Substitutions in a nanobody against a Ferrimonas Hpt domain-containing protein

Target, the Hpt domain-containing protein from Ferrimonas: MGQQGVIMAGVMDKDKIAQLAQDAGEDMLPMLLEVFLEELVHSQQELAQAGSAELAPVAHKIKGSAATFGASALYNASGTLESVAKGIEVGDPGILKHECLEIIQRTLQIYKSEFNIGQ

Starting nanobody, numbered sequentially along the chain: DVQLVESGGGLVQPGGSLRLSCAASGDVSSIRIMGWYRQAPGKQRELVATIKRSGRSRYADSVKGRFTISRDNAKNTVYLQMNSLRPEDTAVYYCNAVSLSGGILNFGYWGQGTLVTVSS

Computed backbone of the complex, before any changes:
């Protein structure tokens, strides 16, 4: 891994993205990544506005997208938020919601930079 | 969950035009991308054009300036307007849809294909 790979460690799983490109076709990958970023922007707004009843289903959706697109830090943060919101794990849902929102923003910036999206 | 039906293929002379249609049915609200692929005999399937729900489109270099993809969201239909057709555009054209539901992508929605033949 180069310097960019070290900076992205824990946020982006490049092996997952390579698998996605193999499964969908290399030519389709740029459009898929655009869809992912659009979904993240929507999810950020949805999560920011979520009350206690909405936290688990919103976190679950974010976790699914993160798994699909290799967003490892977001996968872990949203999974923890989902578990706490369901009462499966002990934690502070407000703190975890805030952490998840920060990780969404970081994920957006890293993916835009790595794949030159929005240029 | 999603069904795609293509139409509009046929035989056309070089320089001619055709318009392909692809109507989507089923769980159409989950569709994020629709597109056209083509496969000539003995060749691998290649991406021709894609369009997002927002209307943003992308094209293969070989068709830029000649082909236009568009969509009618009310009818859940995408179109491929093919102008200035060349013999090398001869292929079976397949409609494809990509859905995203609950974070899960599905790339496996394909139509049956429609044949375009460009010949004198």
């Amino acid at each position: 891994m180069g310097q960019q790979g070290v900076i992205m460690a824990g946020v982006m799983d490049k092996d997952k993205i390579a698998q996605l490109a193999q499964d969908a076709g290399e030519d389709m990958l740029p459009m898929l990544l655009e869809v992912f970023l659009e979904e993240l922007v929507h999810s950020q707004q949805e999560l920011a506005q979520a009350g206690s009843a909405e936290l688990a289903p919103v976190a679950h959706k974010i976790k699914g997208s993160a798994a699909t697109f290799g967003a490892s830090a977001l996968y872990n943060a949203s999974g923890t938020l989902e578990s706490v919101a369901k009462g499966i794990e002990v934690g502070d849902p407000g703190i975890l919601k805030h952490e998840c929102l920060e990780i969404i923003q970081r994920t957006l910036q890293i993916y835009k930079s790595e794949f030159n999206i929005g240029q | 969950d999603v069904q795609l039906v293509e139409s509009g293929g046929g035989l056309v002379q070089p320089g001619g035009s055709l318009r392909l249609s692809c109507a989507a049915s089923g769980d159409v609200s989950s569709i994020r991308i629709m597109g056209w692929y083509r496969q000539a005999p003995g060749k691998q399937r290649e991406l021709v054009a894609t369009i997002k729900r927002s209307g943003r489109s992308r094209y293969a270099d070989s068709v830029k300036g000649r082909f236009t993809i568009s969509r009618d969201n009310a009818k859940n239909t995408v179109y491929l307007q093919m102008n200035s057709l060349r013999p090398e555009d001869t292929a079976v054209y397949y409609c494809n849809a990509v859905s995203l539901s609950g974070g899960i992508l599905n790339f496996g929605y394909w139509g049956q294909g429609t044949l375009v033949t460009v010949s004198s």

All structures and changes in binding described here were predicted by computation, and none was measured.

Leu100His, in the nanobody's CDR3, was computed to be unfavorable. The leucine had rested against the target's Glu39. Histidine kept that contact, added a hydrogen bond to the same glutamate and reached the target's Ser65, so the contacts alone did not explain the lower ranking.

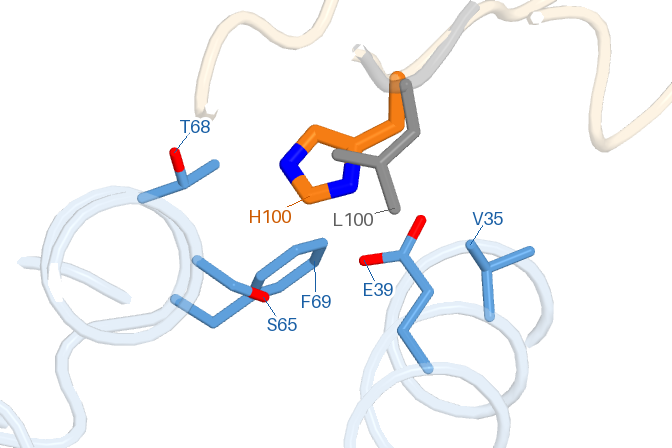
Leu100His, with the old side chain in gray, the new one in orange, and target residues including Glu39 and Ser65 in blue. In every panel, a dashed line is a polar contact in that particular model; the discussion ignores those that don't recur across predictions.

With Lys52Asp in CDR2, the modelled interface deteriorated. The lysine had lain against the target's Met31 and formed salt bridges with its Glu34 and Glu38. Aspartate lost these and put a negative charge near Glu38, probably a repulsive arrangement. The binder's Ile33 and Thr50 also came away from the target's Met28.

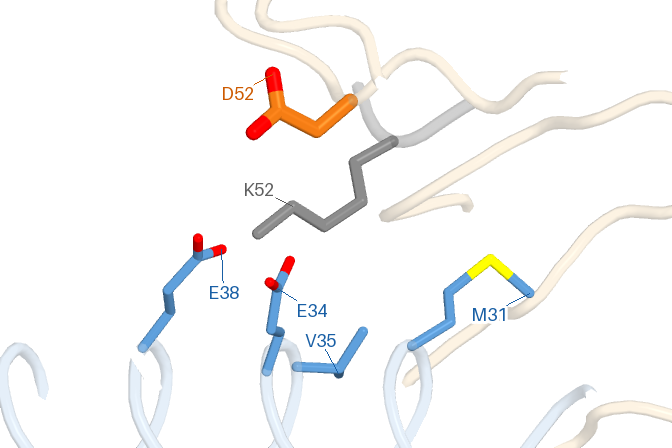
Lys52Asp with the target's Met31, Glu34, Val35 and Glu38.

The CDR1 mutant Arg32Tyr ranked far lower. Arginine had packed against the target's Val35 and paired with its Glu39. Tyrosine still met Val35 and hydrogen-bonded to Glu38, but a neutral ring apparently could not replace a positive charge on this acidic stretch of helix. The binder's Val98 gained contact with the target's Leu32, while Ile33 and Thr50 again lost the target's Met28.

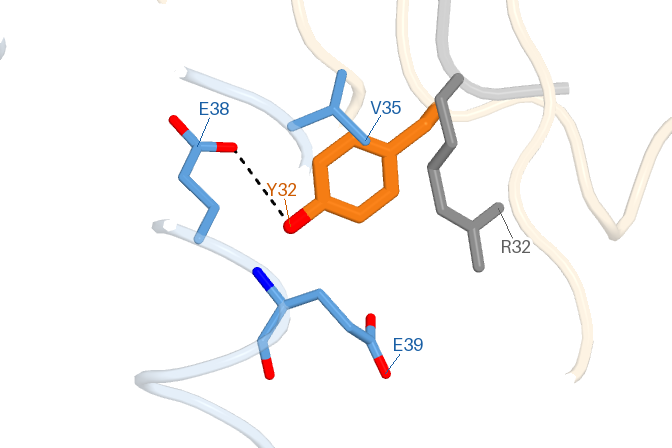
Arg32Tyr beside the target's Val35, Glu38 and Glu39.

Phe107Leu, in CDR3, improved the modelled interface. The phenylalanine had sat against the target's Leu20, Ala24 and Leu32. Leucine kept Ala24 and Leu32 and traded Leu20 for Asp23, and the binder's Lys52 settled against the target's Glu34. A smaller, more flexible hydrophobic side chain may have fitted this patch more comfortably than the ring. This mutant became the working design.

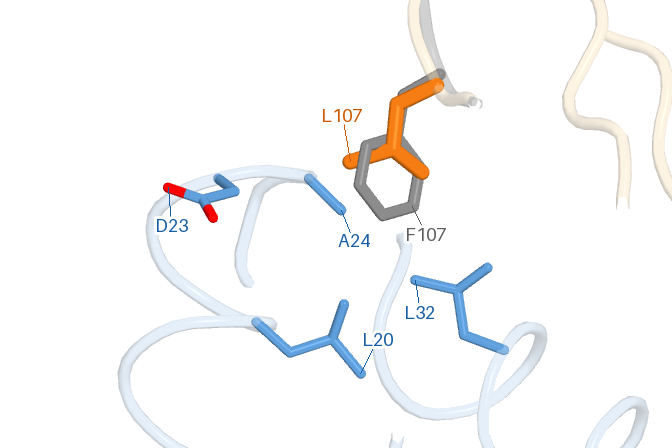
Phe107Leu among the target's Leu20, Asp23, Ala24 and Leu32.

Val28Thr + Leu100Tyr ranked lower than the working design. The binder's position 28, in CDR1, had no stable contact with the target as either residue. Tyr100 extended beyond the target's Glu39 to Val35 and Phe69 and hydrogen-bonded to Ser65, but the binder's Leu105 lost its own contact with Phe69. This mutant could not separate the effects of its substitutions.

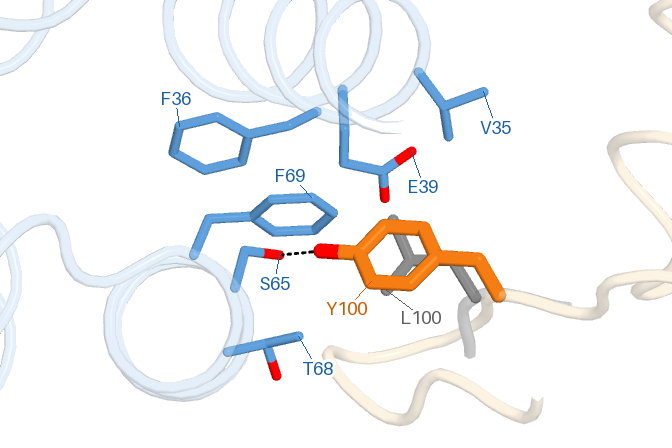
Leu100Tyr from this double mutant, with target residues including Val35, Glu39, Ser65 and Phe69.

Lys52Phe + Leu105Tyr was computed to be strongly unfavorable. Beforehand, Lys52 had paired with the target's Glu34 and Glu38, and Leu105 in CDR3 had nestled against its Leu32, Thr68 and Phe69. The mutant could not be placed reliably on the target, so there were no new contacts to interpret, and either ring, or both, could have been responsible.

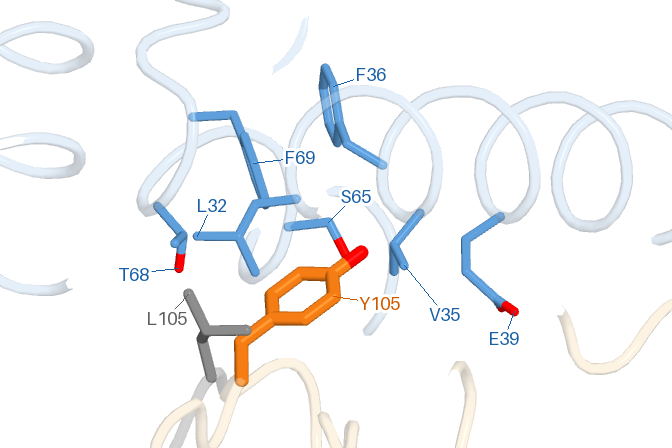
Leu105Tyr with target residues including Leu32, Thr68 and Phe69.

Leu100Tyr on its own also ranked lower, so Val28Thr was not needed to account for the earlier decline. Tyrosine again added the target's Val35, Ser65 and Phe69 to the Glu39 contact, with a hydrogen bond to Ser65. Meanwhile the binder's Leu105 lost Phe69, and its Lys52 no longer packed against the target's Glu34. In this background, the ring's gains may have been outweighed by disturbances elsewhere.

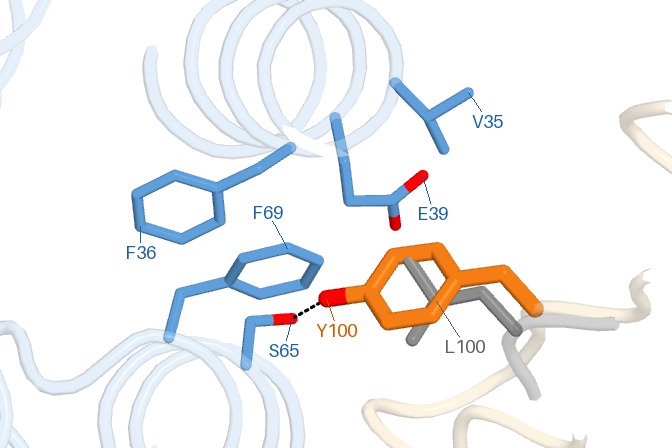
Leu100Tyr as a single substitution, near the target's Val35, Glu39, Ser65 and Phe69.

The modelled interface deteriorated sharply with Leu105Gln. Glutamine held no lasting contact where leucine had engaged the target's Leu32, Thr68 and Phe69, which suggested that this largely nonpolar surface had little to offer an amide. Other binder residues shifted too: Leu100 moved from the target's Glu39 to Val35, Leu107 picked up Leu20, and Lys52 and Arg56 stopped packing against Glu34.

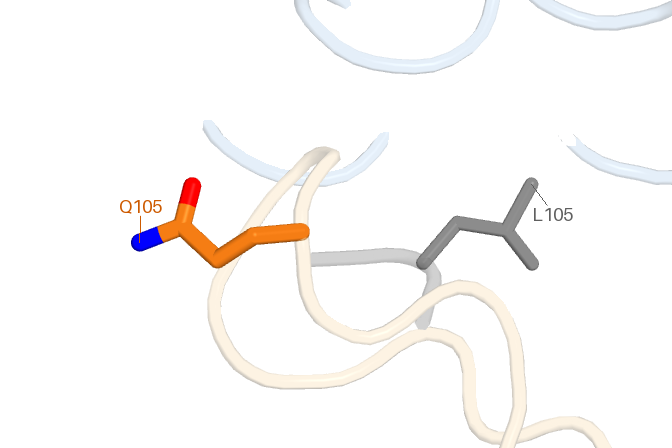
Leu105Gln, with the old binder overlaid on the new pose and no target residue near enough to be drawn.

Val98Glu, in CDR3, ranked much lower. Both side chains only grazed the target's Met28 and Leu32, but glutamate brought a charge next to these hydrophobic residues, where shedding its water would probably be costly. The binder's Arg32 lost a salt bridge it had by then formed with the target's Glu38, and Lys52 and Arg56 lost their packing on Glu34, although Leu47 gained Met28.

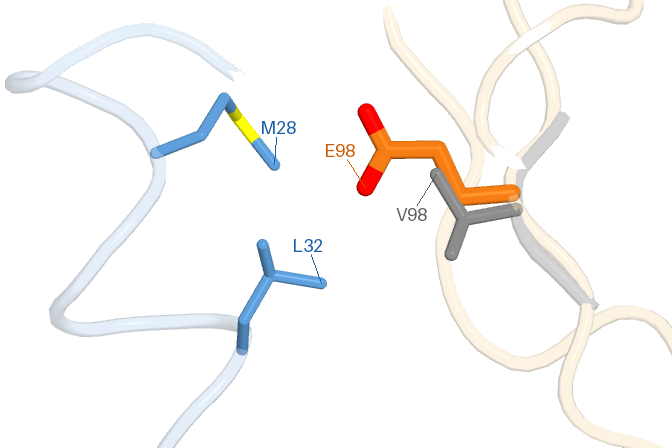
Val98Glu near the target's Met28 and Leu32.

For Ile33Gly + Gly102Trp, the computed effect was highly unfavorable. Ile33 in CDR1 had covered the target's Met28, Met31, Leu32 and Val35, whereas glycine only brushed Met31. Position 102 in CDR3 went from skimming the target's Lys61 to skimming His60. The whole nanobody shifted, gaining a salt bridge from its Arg45 to the target's Asp27 but losing the one from Arg32 to Glu38, among other changes. Removing a central hydrophobic side chain was a plausible cause, though the tryptophan could have contributed.

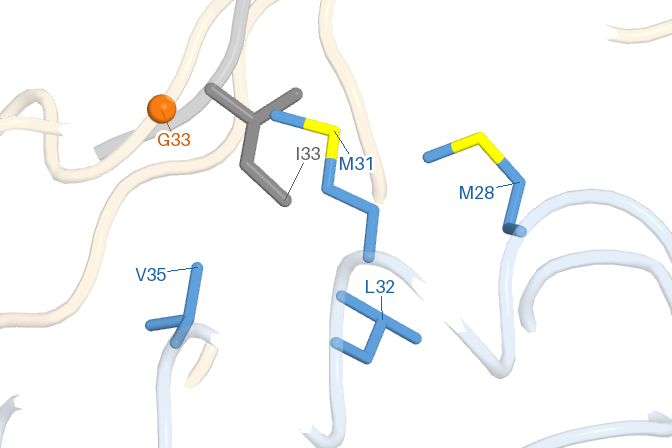
Ile33Gly with the target's Met28, Met31, Leu32 and Val35.

Ile104Val left the ranking essentially unchanged. Neither side chain at this CDR3 position stayed in contact with the target, so trimming a methyl group had little to disturb. The working design kept its isoleucine.

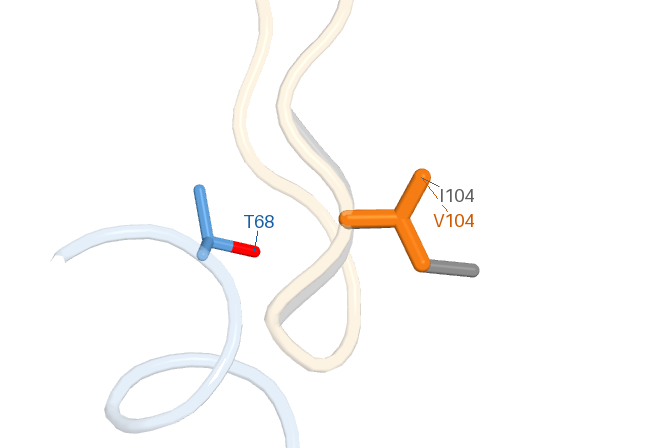
Ile104Val with the target's Thr68.

Ile51Val, in CDR2, was likewise computed to be about neutral. Isoleucine had been only marginally in touch with the target's Met31, and valine made no consistent contact. It was not carried forward.

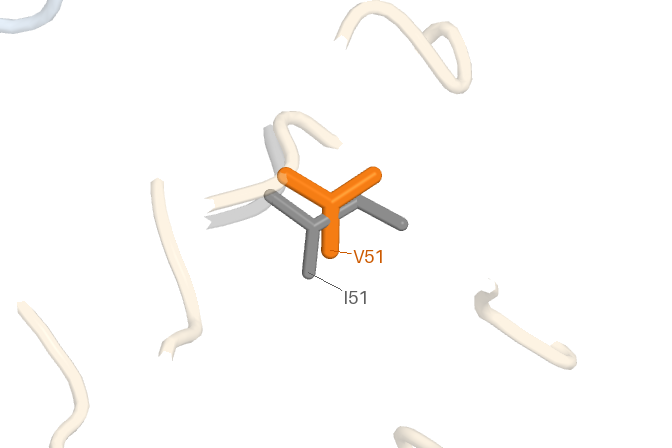
Ile51Val, with no target residue close enough to appear.

Lys52Leu + Leu100Tyr ranked higher and became the working design. Leu52 gave up the lysine's salt bridges but kept its packing against the target's Met31 and Glu34. Tyr100 lay against the target's Glu39, Ser65, Thr68 and Phe69 and hydrogen-bonded to Ser65, with the binder's Leu105 once more losing Phe69. Elsewhere in the binder, Leu47 gained the target's Met28, Thr50 gained Met31, and Arg56 hydrogen-bonded to the backbone of Gln119.

Because Leu100Tyr alone had been unfavorable in the same background, adding Lys52Leu made the difference, perhaps by seating CDR2 more snugly on the target's methionines. It also suggested that Lys52Asp had suffered from repulsion or lost packing more than from the missing positive charge. Lys52Leu was never tried alone, so whether it needed the tyrosine remained open.

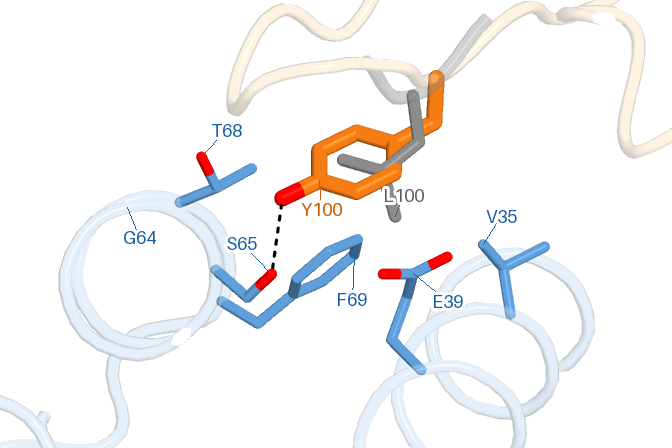
Leu100Tyr in the mutant also carrying Lys52Leu, with target residues including Glu39, Ser65, Thr68 and Phe69.

Ile51Thr + Asn96Met made no appreciable difference to the modelled interface. The binder's position 51 remained at the fringe of the target's Met31. At the base of CDR3, Met96 packed against the target's Met28, which asparagine had only grazed, and the binder's Ser54 gained a hydrogen bond to the target's Glu38. These additions brought no net computed benefit, and the working design stayed as it was.

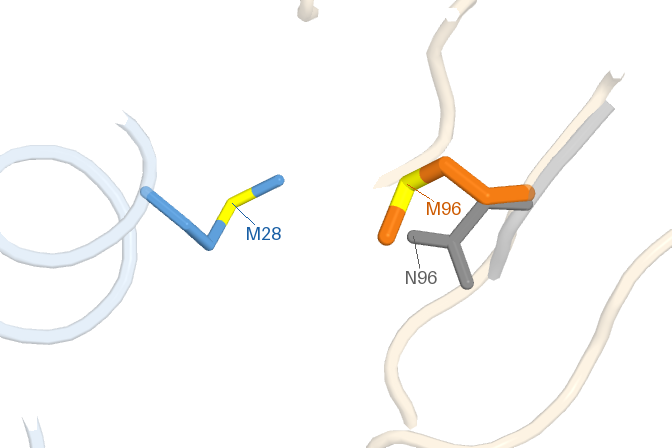
Asn96Met next to the target's Met28.

Thr50Glu + Gly103Leu ranked far below the working design. Thr50 in CDR2 had touched the target's Met28 and Met31, and glutamate kept only Met31. In CDR3, the backbone hydrogen bond from Gly103 to the target's Thr68 disappeared, leaving leucine loosely near His60, Lys61, Gly64 and Thr68. The binder's Ile33 and Leu47 also lost the target's Met28, although Val98 gained it and Arg58 bonded to the backbone of Asp27. A charge beside the methionines and a side chain where the loop approached closely were both possible causes.

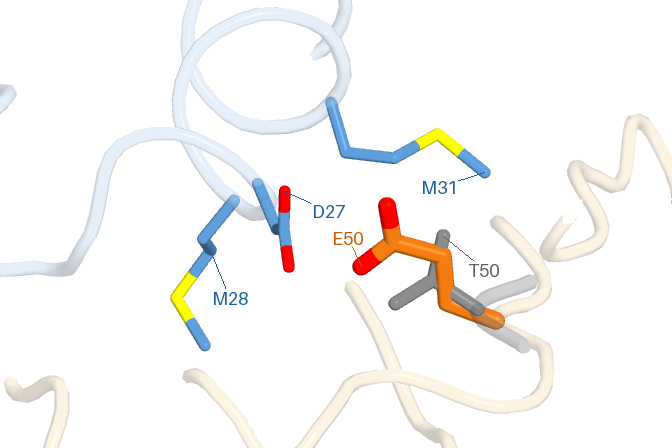
Thr50Glu with the target's Asp27, Met28 and Met31.

Arg58Tyr, in CDR2, was computed to be unfavorable. In the working design, the arginine lay along the target's Pro30 and Met31. Tyrosine kept Met31 and hydrogen-bonded to Glu34 but lost Pro30, while the binder's Leu47 lost the target's Met28 and Arg56 lost its bond to Gln119. The long, flexible, positive side chain may have suited this acid-flanked edge better than a rigid ring.

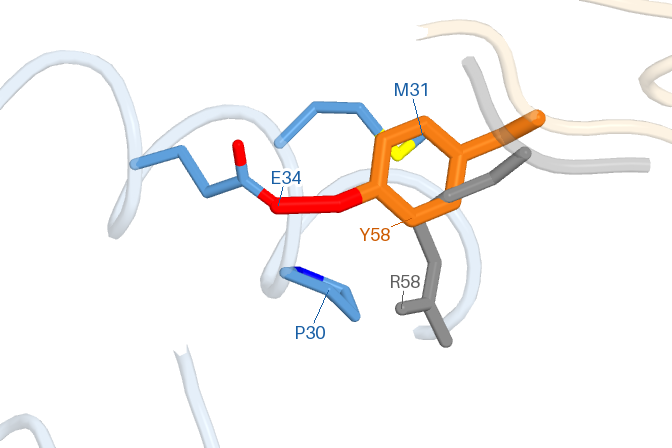
Arg58Tyr by the target's Pro30, Met31 and Glu34.

Leu107Thr caused the modelled interface to deteriorate. Leucine had spanned the target's Asp23, Ala24 and Leu32, whereas threonine scarcely reached Ala24. The binder's Leu105 regained the target's Leu32, but Tyr100 lost Thr68 and Arg56 lost its bond to Gln119. Taken with Phe107Leu, this pointed to a preference for a medium-sized hydrophobic residue, threonine probably being too short and polar.

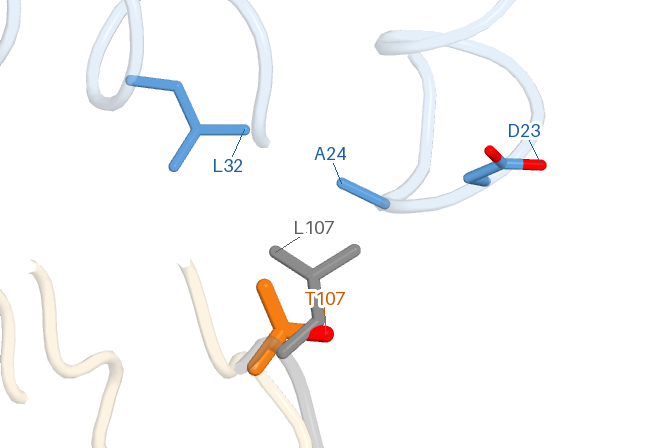
Leu107Thr facing the target's Asp23, Ala24 and Leu32.

Arg56Lys, in CDR2, ranked higher and was kept. Lysine preserved the arginine's packing and salt bridge with the target's Glu34, while dropping its contacts with the terminal Gly118 and Gln119, including the backbone hydrogen bond. The contacts gave no clear reason for the gain, though they suggested that holding the target's tail was dispensable.

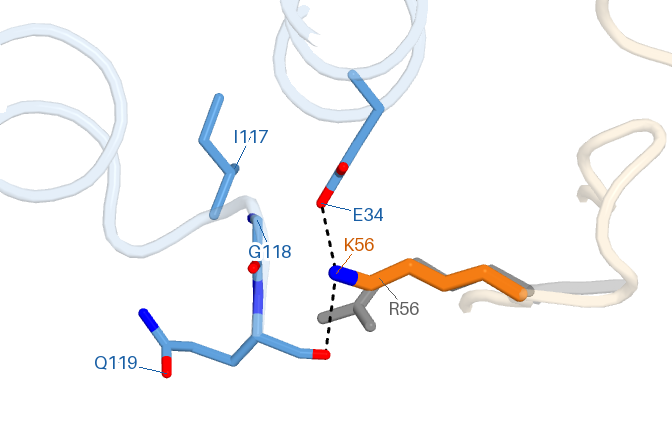
Arg56Lys with the target's Glu34, Ile117, Gly118 and Gln119.

The best design overall carried Lys52Leu + Arg56Lys + Leu100Tyr + Phe107Leu. It ranked far higher than the starting nanobody, and its interface was predicted with confidence.

Final nanobody: DVQLVESGGGLVQPGGSLRLSCAASGDVSSIRIMGWYRQAPGKQRELVATILRSGKSRYADSVKGRFTISRDNAKNTVYLQMNSLRPEDTAVYYCNAVSYSGGILNLGYWGQGTLVTVSS

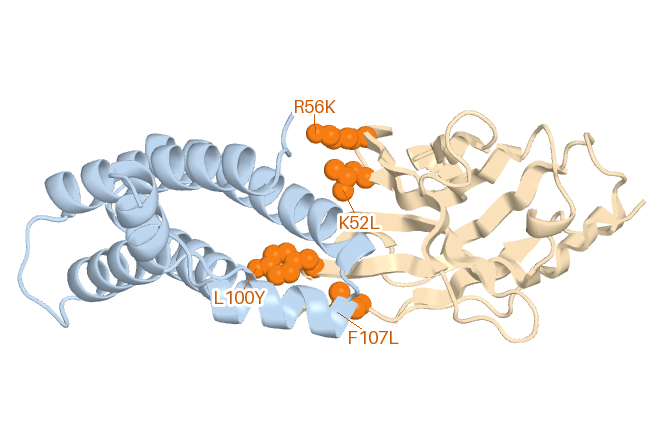
The whole final complex, with the target in pale blue, the binder in pale orange and the side chains that differ from the start as orange spheres.

Overall, the predictions favored a binder that covered the target's Met28, Met31, Leu32 and Val35 with uncharged, mostly hydrophobic side chains. The binder's Ile33 lay at the center, supported by Thr50, Leu52 and the framework residues Tyr37 and Leu47. Positive charge was favored toward the target's glutamates, with Arg32 pairing with Glu38 and Glu39 and Lys56 with Glu34, while arginine was preferred to tyrosine at position 58. In CDR3, the models favored leucine at 105 and 107 and retained the backbone bond from Gly103 to the target's Thr68. Tyr100, bonded to the target's Ser65, ranked well only alongside Leu52.

The predictions argued against acidic residues at binder positions 52 and 98, polar replacements for the leucines at 105 and 107, and trading away the charge at 32. Gly33, Glu50, Phe52, Trp102, Leu103 and Tyr105 appeared only in poorly ranked double mutants, which made them suspect without isolating their effects. Positions 51 and 104 tolerated conservative changes, and an extra contact or hydrogen bond was not in itself a reliable sign of better predicted binding.